A nanobody against an OmpA-like domain

The starting design was a nanobody lying across the exposed strands of an OmpA-like domain-containing protein from Pseudomonadota. The structures and binding effects described here all came from computation, and none was measured in a laboratory.

Target: MVLIGFTDAQGARAANVTLSQQRAQIIADELRRRGVQVQSVMGLGPDLPVTSNDTEEGRDKNRRVEVWLRQRL

Starting nanobody: QVQLQESGGGLVQAGDSLRLSCTTSGSTSSIFLTGWFRQAPGEEREFGASITSRGSTNYADSVKGRFTISRDNAKNTVYLQMNSLKAEDTAVYYCAAFLRGSGGSGVSLFYWGQGTQVTVSS

In silico complex, binder last:
Amino acid sequence: MVLIGFTDAQGARAANVTLSQQRAQIIADELRRRGVQVQSVMGLGPDLPVTSNDTEEGRDKNRRVEVWLRQRL
Amino acid sequence: QVQLQESGGGLVQAGDSLRLSCTTSGSTSSIFLTGWFRQAPGEEREFGASITSRGSTNYADSVKGRFTISRDNAKNTVYLQMNSLKAEDTAVYYCAAFLRGSGGSGVSLFYWGQGTQVTVSS
Repeated sequence: MVLIGFTDAQGARAANVTLSQQRAQIIADELRRRGVQVQSVMGLGPDLPVTSNDTEEGRDKNRRVEVWLRQRL
Repeated sequence: QVQLQESGGGLVQAGDSLRLSCTTSGSTSSIFLTGWFRQAPGEEREFGASITSRGSTNYADSVKGRFTISRDNAKNTVYLQMNSLKAEDTAVYYCAAFLRGSGGSGVSLFYWGQGTQVTVSS
């Protein structure tokens, strides 16, 4: 699996990319400790919001980590 | 279904440039993110660069300023232009394609390519 971290759009982009990477890494470390194979981790900061950043509710939904599974053919 | 084909790897000297290509085929309209990752022997697969379907790019600190990711939608190809190569850039480079979440099974899916070797000697 690959984990992808995200932020809302508040603050500097470079800081948000770092923060999103760190969030994903924390989850990856926990999954690996439980014997789950995590192949890689990345952070996309404020990219690809799932909803508007104009409200706190929307910003909260955008602050997330997504789990992506490898498709075998 | 999505298939990935990587190319452009090789043996070069420090300071040289290479361009890697990742050609995708199949259900390519589902791809919302394409990335380049790299893996040296005995190490984890490391994020290098990504480009979203909207064209937003992102880079790991170790390659920022030296590598450029770009896309040619007419050719279904994502490129990684690698300049000022260093011995530390020696790795197998993998392309990855990420399909939109909530697919038919409700699972977010991605594919790896087979990888292309980049070797930088000094």

With residues numbered sequentially along each chain, the binder's CDR3 ran along the target's last strand, making backbone hydrogen bonds from Ser108 and Phe110. Its Phe98, Phe110 and Trp112 covered a patch around target Val2 and Trp68. CDR1 and CDR2 lay over target Met42, Leu44 and Leu48, and framework Glu44 formed a salt bridge with target Arg32.

The first variant combined S108F and L109M in CDR3, which in silico left affinity about the same. Phe108 kept serine's backbone bond and reached target Glu66, while Met109 lost leucine's contact with target Leu69. Gain and loss may have cancelled, and the starting design stayed.

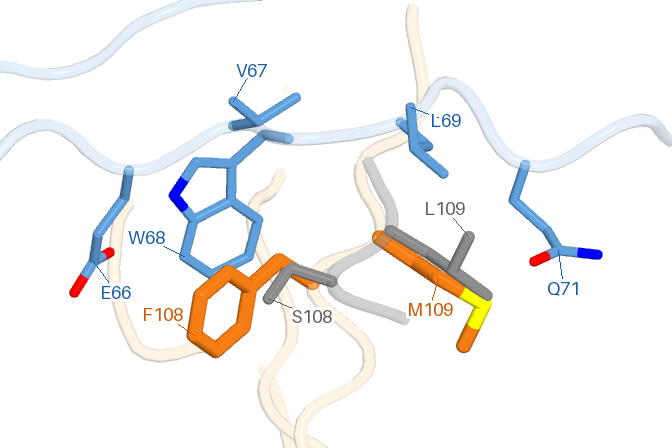
S108F and L109M near target Glu66, Trp68 and Leu69, with old side chains gray, new ones orange and target residues blue. In every panel, a dashed line is a polar contact in that particular model; the text counts only contacts that most of the models share.

With L33V in CDR1 and F110R, predicted affinity trailed far behind the starting design's, and no reliable pose emerged. Valine shortened a side chain that had touched target Met42 and Leu44. Arginine put a charge where a ring had lain against target Met1, Val2 and Trp68, probably a poor fit for such nonpolar neighbours.

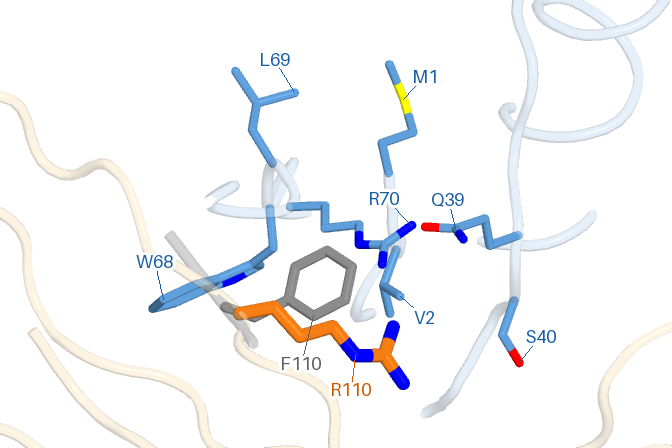
F110R laid onto the earlier pose, near target Met1, Val2 and Trp68.

F98E with L109G sharply weakened predicted affinity and left the binder's placement uncertain. Phe98 had rested on target Val2, Ile4 and Trp68, where a carboxylate would be costly to bury. Glycine removed the leucine's packing on target Leu69 and Gln71 and may have loosened CDR3.

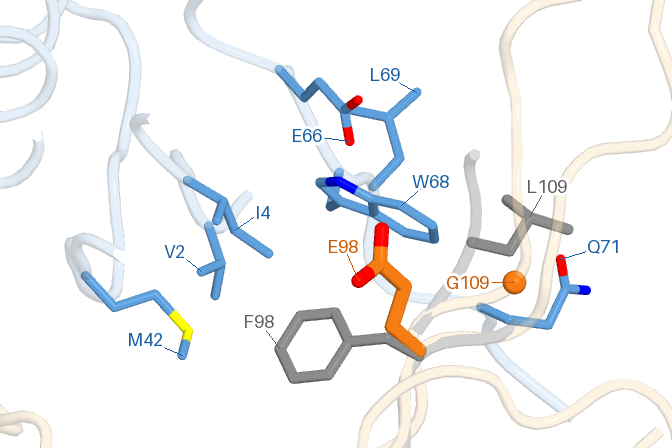
F98E and L109G laid onto the earlier pose, near target Val2, Ile4, Trp68 and Leu69.

Modelled binding after F32A and F110K deteriorated greatly, again without a dependable pose. Alanine removed a CDR1 ring from target Leu48 and Trp68, and lysine, like arginine before it, brought charge to the largely nonpolar site of Phe110.

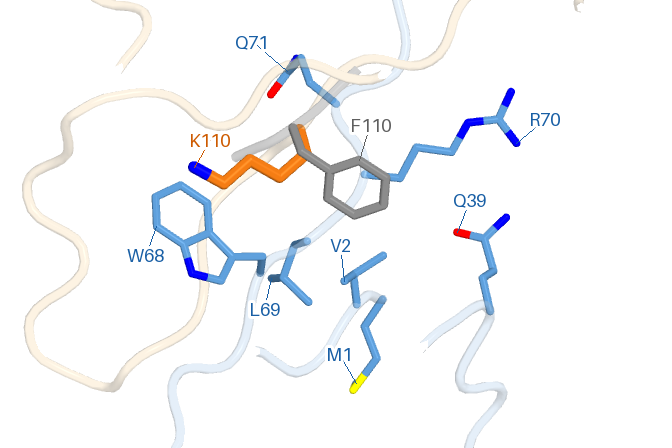
F110K laid onto the earlier pose, near target Met1, Val2 and Trp68.

S108G with F110W was expected to lower affinity substantially. No convincing complex formed, although position 110 remained aromatic. Tryptophan may have been too bulky, or glycine may have made the strand pairing with target Leu69 too flexible.

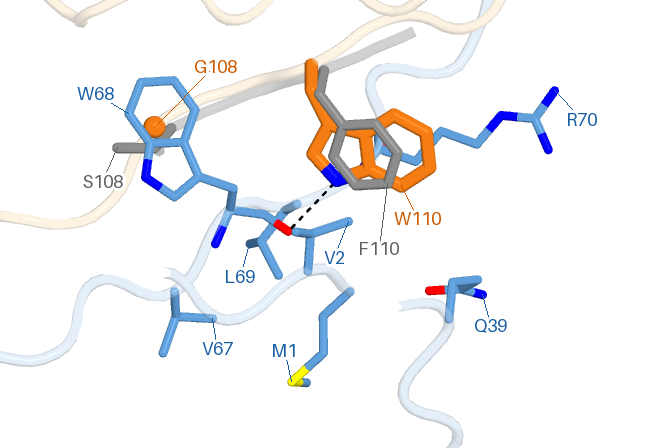
F110W and S108G near target Val2, Trp68 and Leu69.

The predicted affinity conferred by S50Y in CDR2 and S108R exceeded that of the starting design. Ser50 had only grazed target Met42 and Leu44, whereas tyrosine packed on both and hydrogen-bonded to target Asp47, which lost its bond to binder Ser56. Arg108 kept the backbone pairing and reached the oppositely charged target Glu66. Either could have helped, and both were carried forward in the best design so far.

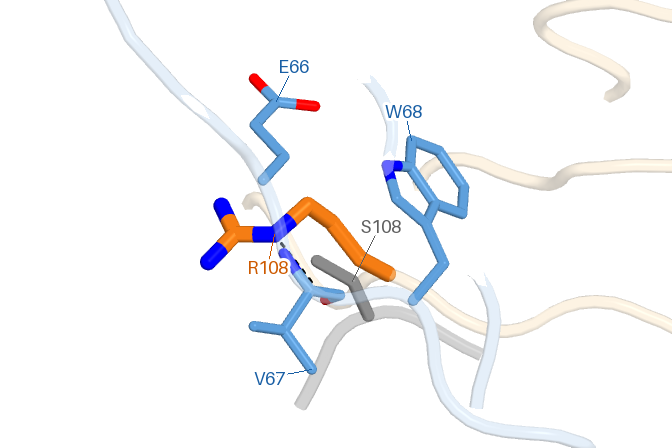
S108R near target Glu66, Val67 and Trp68.

T52G with L109Y weakened predicted affinity relative to that design. Glycine gave up threonine's contact with target Leu48, and nearby binder Arg54 lost it too. Tyr109 touched the same residues as leucine, so the lost CDR2 packing seemed the likelier cause.

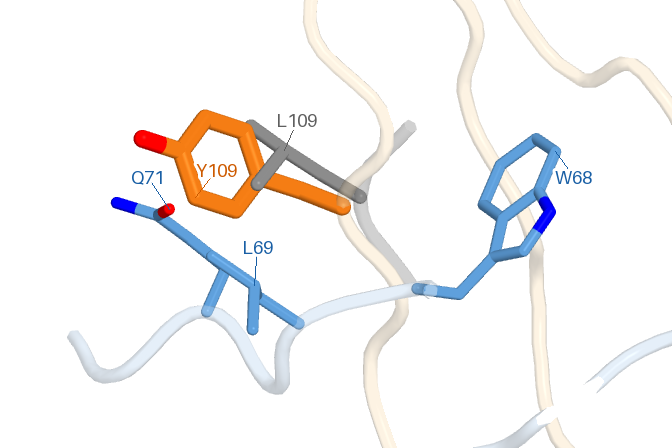
L109Y near target Trp68, Leu69 and Gln71.

After Y50W and L109F, modelled binding deteriorated. Tryptophan still covered target Met42 and Leu44 but lost the bond to Asp47, suggesting that the tyrosine hydroxyl mattered. Phe109 found no new partners, and binder Trp112 came away from target Val2 and Gln39.

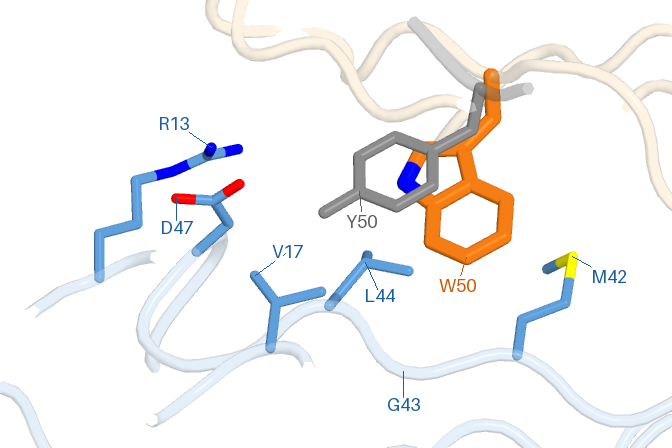
Y50W near target Met42, Leu44 and Asp47.

In silico, S56G with Y111N raised affinity. Ser56 had by now been only marginally in contact, so glycine gave up little. Asn111 traded tyrosine's packing on target Leu73 for a hydrogen bond to target Arg70. The binder's Gln1 and Val2 also bonded to target Arg72 and Gln71, respectively, perhaps because the smaller side chain let them approach, though binder Trp112 lost its bond to target Gln39. This became the best design so far.

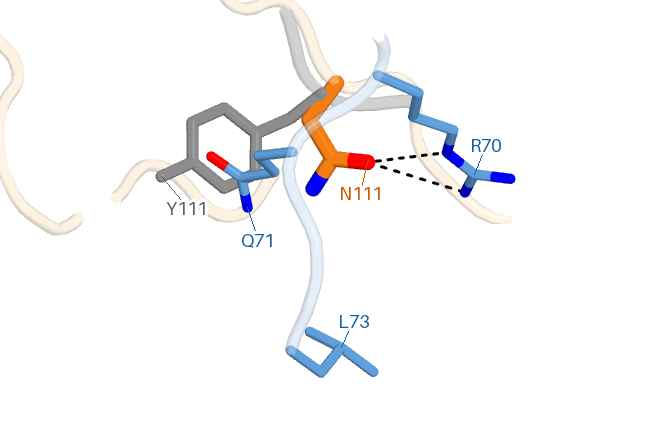
Y111N near target Arg70, Gln71 and Leu73.

With F98E and N111S, predicted affinity fell far short of that design's, and no pose could be trusted. Glutamate again replaced a ring in nonpolar surroundings, while serine may have been too short to keep the bond to target Arg70.

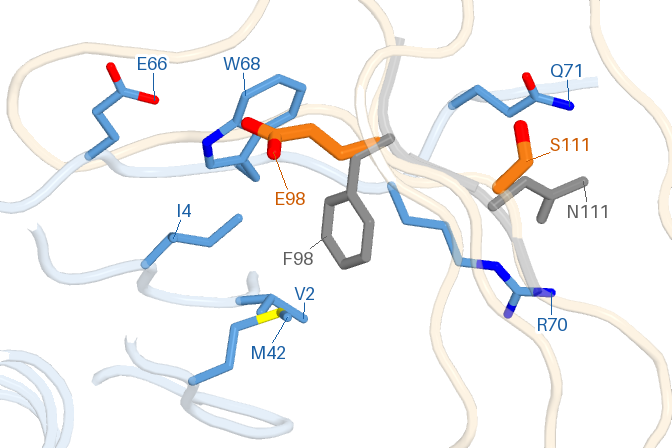
F98E and N111S laid onto the earlier pose, near target Val2, Trp68 and Arg70.

L33W with T57Y greatly improved predicted affinity. Where leucine had touched target Met42 and Leu44, tryptophan packed on Ile4 and Leu48. The surrounding binder residues rearranged: Phe37 gained target Met42, Phe47 gained target Leu44, and Phe32 left target Leu48 and Trp68. Position 57 lost its backbone bond to target Arg13 and made no stable contact, so the indole's fit to this hydrophobic surface was the more plausible explanation. Both mutations joined the best design so far.

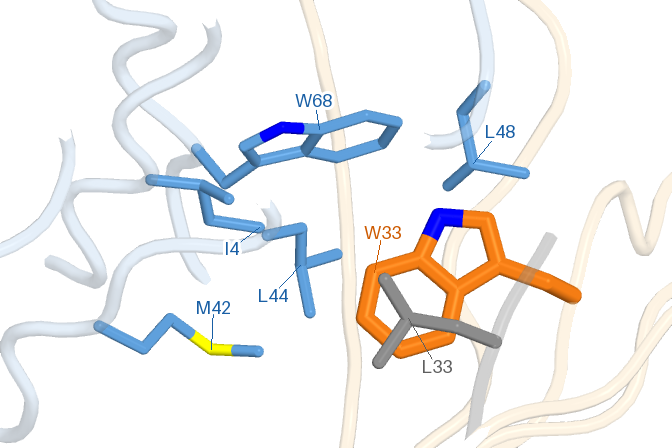
L33W near target Ile4, Met42, Leu44 and Leu48.

Modelled binding after F98A and L109R deteriorated sharply. Alanine still touched target Trp68 but no longer Val2, probably leaving a gap, and binder Phe47 and Tyr50 lost some packing. Arg109 added a bond to the backbone of target Arg70, which evidently did not compensate.

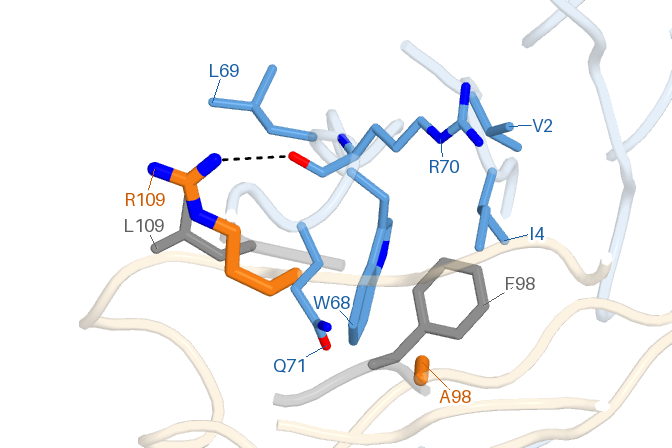
L109R and F98A near target Val2, Trp68 and Arg70.

Y59R with F98Y was expected to lower affinity greatly. Binder position 59 only brushed target Arg13 before and after, although arginine brought a like charge near it. Tyr98 lost the contact with target Val2, hinting that even an added hydroxyl was unwelcome there.

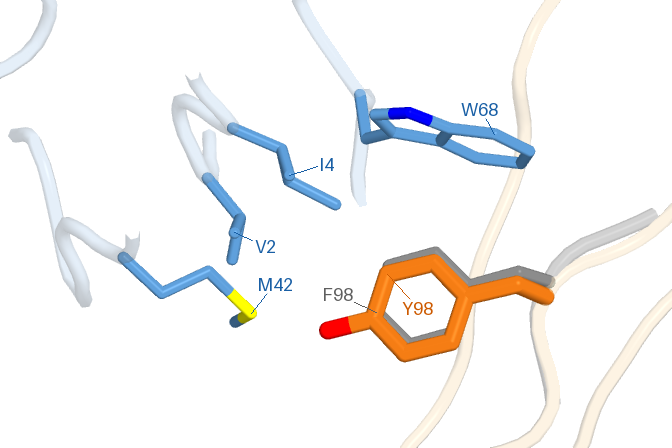
F98Y near target Val2, Ile4 and Trp68.

The predicted affinity conferred by W33F and L99Y trailed the best design so far by a wide margin. Phe33 kept tryptophan's partners and added target Met42, Leu44 and Trp68, and Tyr99 bonded to target Gln71, which leucine had hardly reached. Binder Phe47, Tyr50 and Asn58 each lost some packing, but the contacts did not readily explain so large a drop.

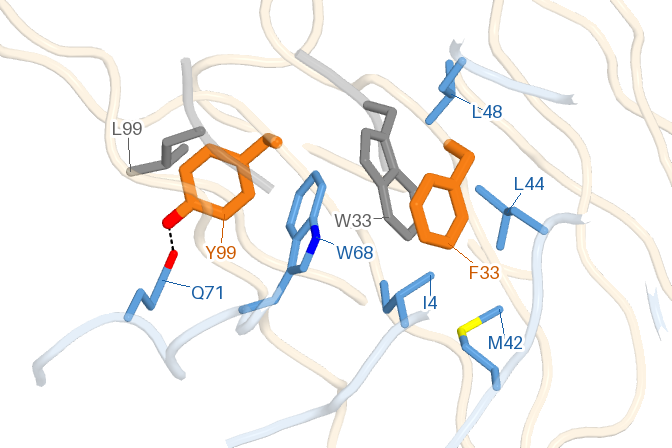
W33F and L99Y near target Ile4, Leu48, Trp68 and Gln71.

N58P with R108K weakened predicted affinity. Proline gave up asparagine's hydrogen bond to target Asp47 and its packing on target Arg13. Arg108 by this stage formed a salt bridge with target Glu66, and lysine, despite keeping the charge, did not. Either loss could have accounted for the result.

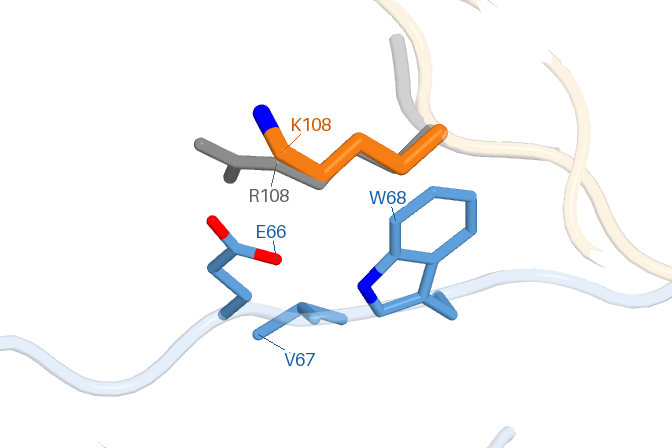
R108K near target Glu66, Val67 and Trp68.

After R108A and F110L, modelled binding deteriorated. Both positions kept their backbone bonds, but alanine lost target Glu66 and leucine no longer reached target Met1 and Val2. The pose survived, suggesting that a smaller nonpolar residue could partly stand in for Phe110.

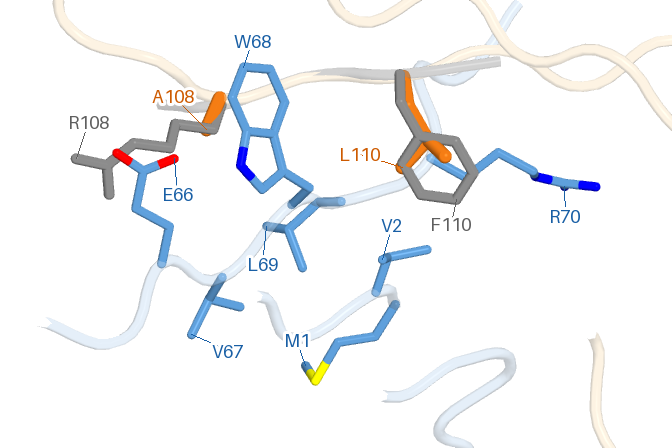
F110L and R108A near target Met1, Val2, Glu66 and Trp68.

In silico, N58K with F98Y lowered affinity greatly and gave no credible pose. Lysine replaced the asparagine bonded to target Asp47 and put a positive charge beside target Arg13, while tyrosine again added a hydroxyl near target Val2 and Trp68.

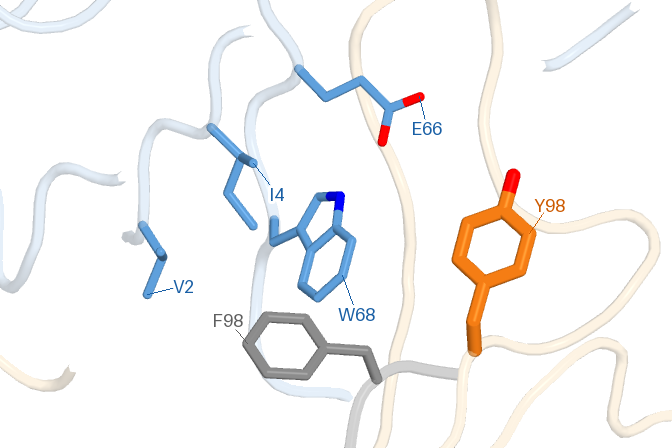
F98Y near target Val2, Ile4 and Trp68.

The best design overall therefore carried L33W, S50Y, S56G, T57Y, S108R and Y111N. It was predicted to bind far better than the starting design, with a confidently modelled interface.

Final nanobody: QVQLQESGGGLVQAGDSLRLSCTTSGSTSSIFWTGWFRQAPGEEREFGAYITSRGGYNYADSVKGRFTISRDNAKNTVYLQMNSLKAEDTAVYYCAAFLRGSGGSGVRLFNWGQGTQVTVSS

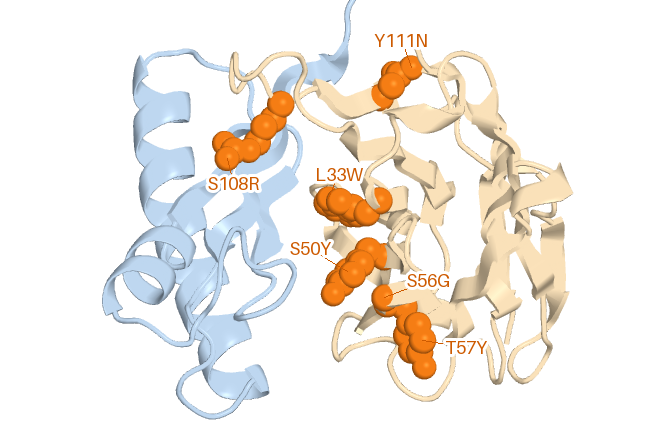
The final complex, with the target pale blue, the binder pale orange and side chains that differ from the start as orange spheres.

Because mutations came in pairs, the preference at any one position remained an inference. The predictions favored a CDR3 paired by its backbone with target Leu69 and Gln71, with phenylalanines at binder positions 98 and 110 and Trp112 covering the patch around target Val2 and Trp68. They favored Trp33 against target Ile4 and Leu48, with framework Phe37 and Phe47 on target Met42 and Leu44. Around this nonpolar core they favored well-matched polar groups: binder Tyr50 and Asn58 for target Asp47, Arg108 for Glu66, and Asn111 for Arg70.

The changes to avoid were charge or a smaller side chain at 98 or 110, a hydroxyl at 98, and probably extra bulk at 110 or added positive charge near target Arg13. No variant that changed binder Leu109 brought a predicted gain, and a wider spread of contacts did not by itself mean better predicted binding.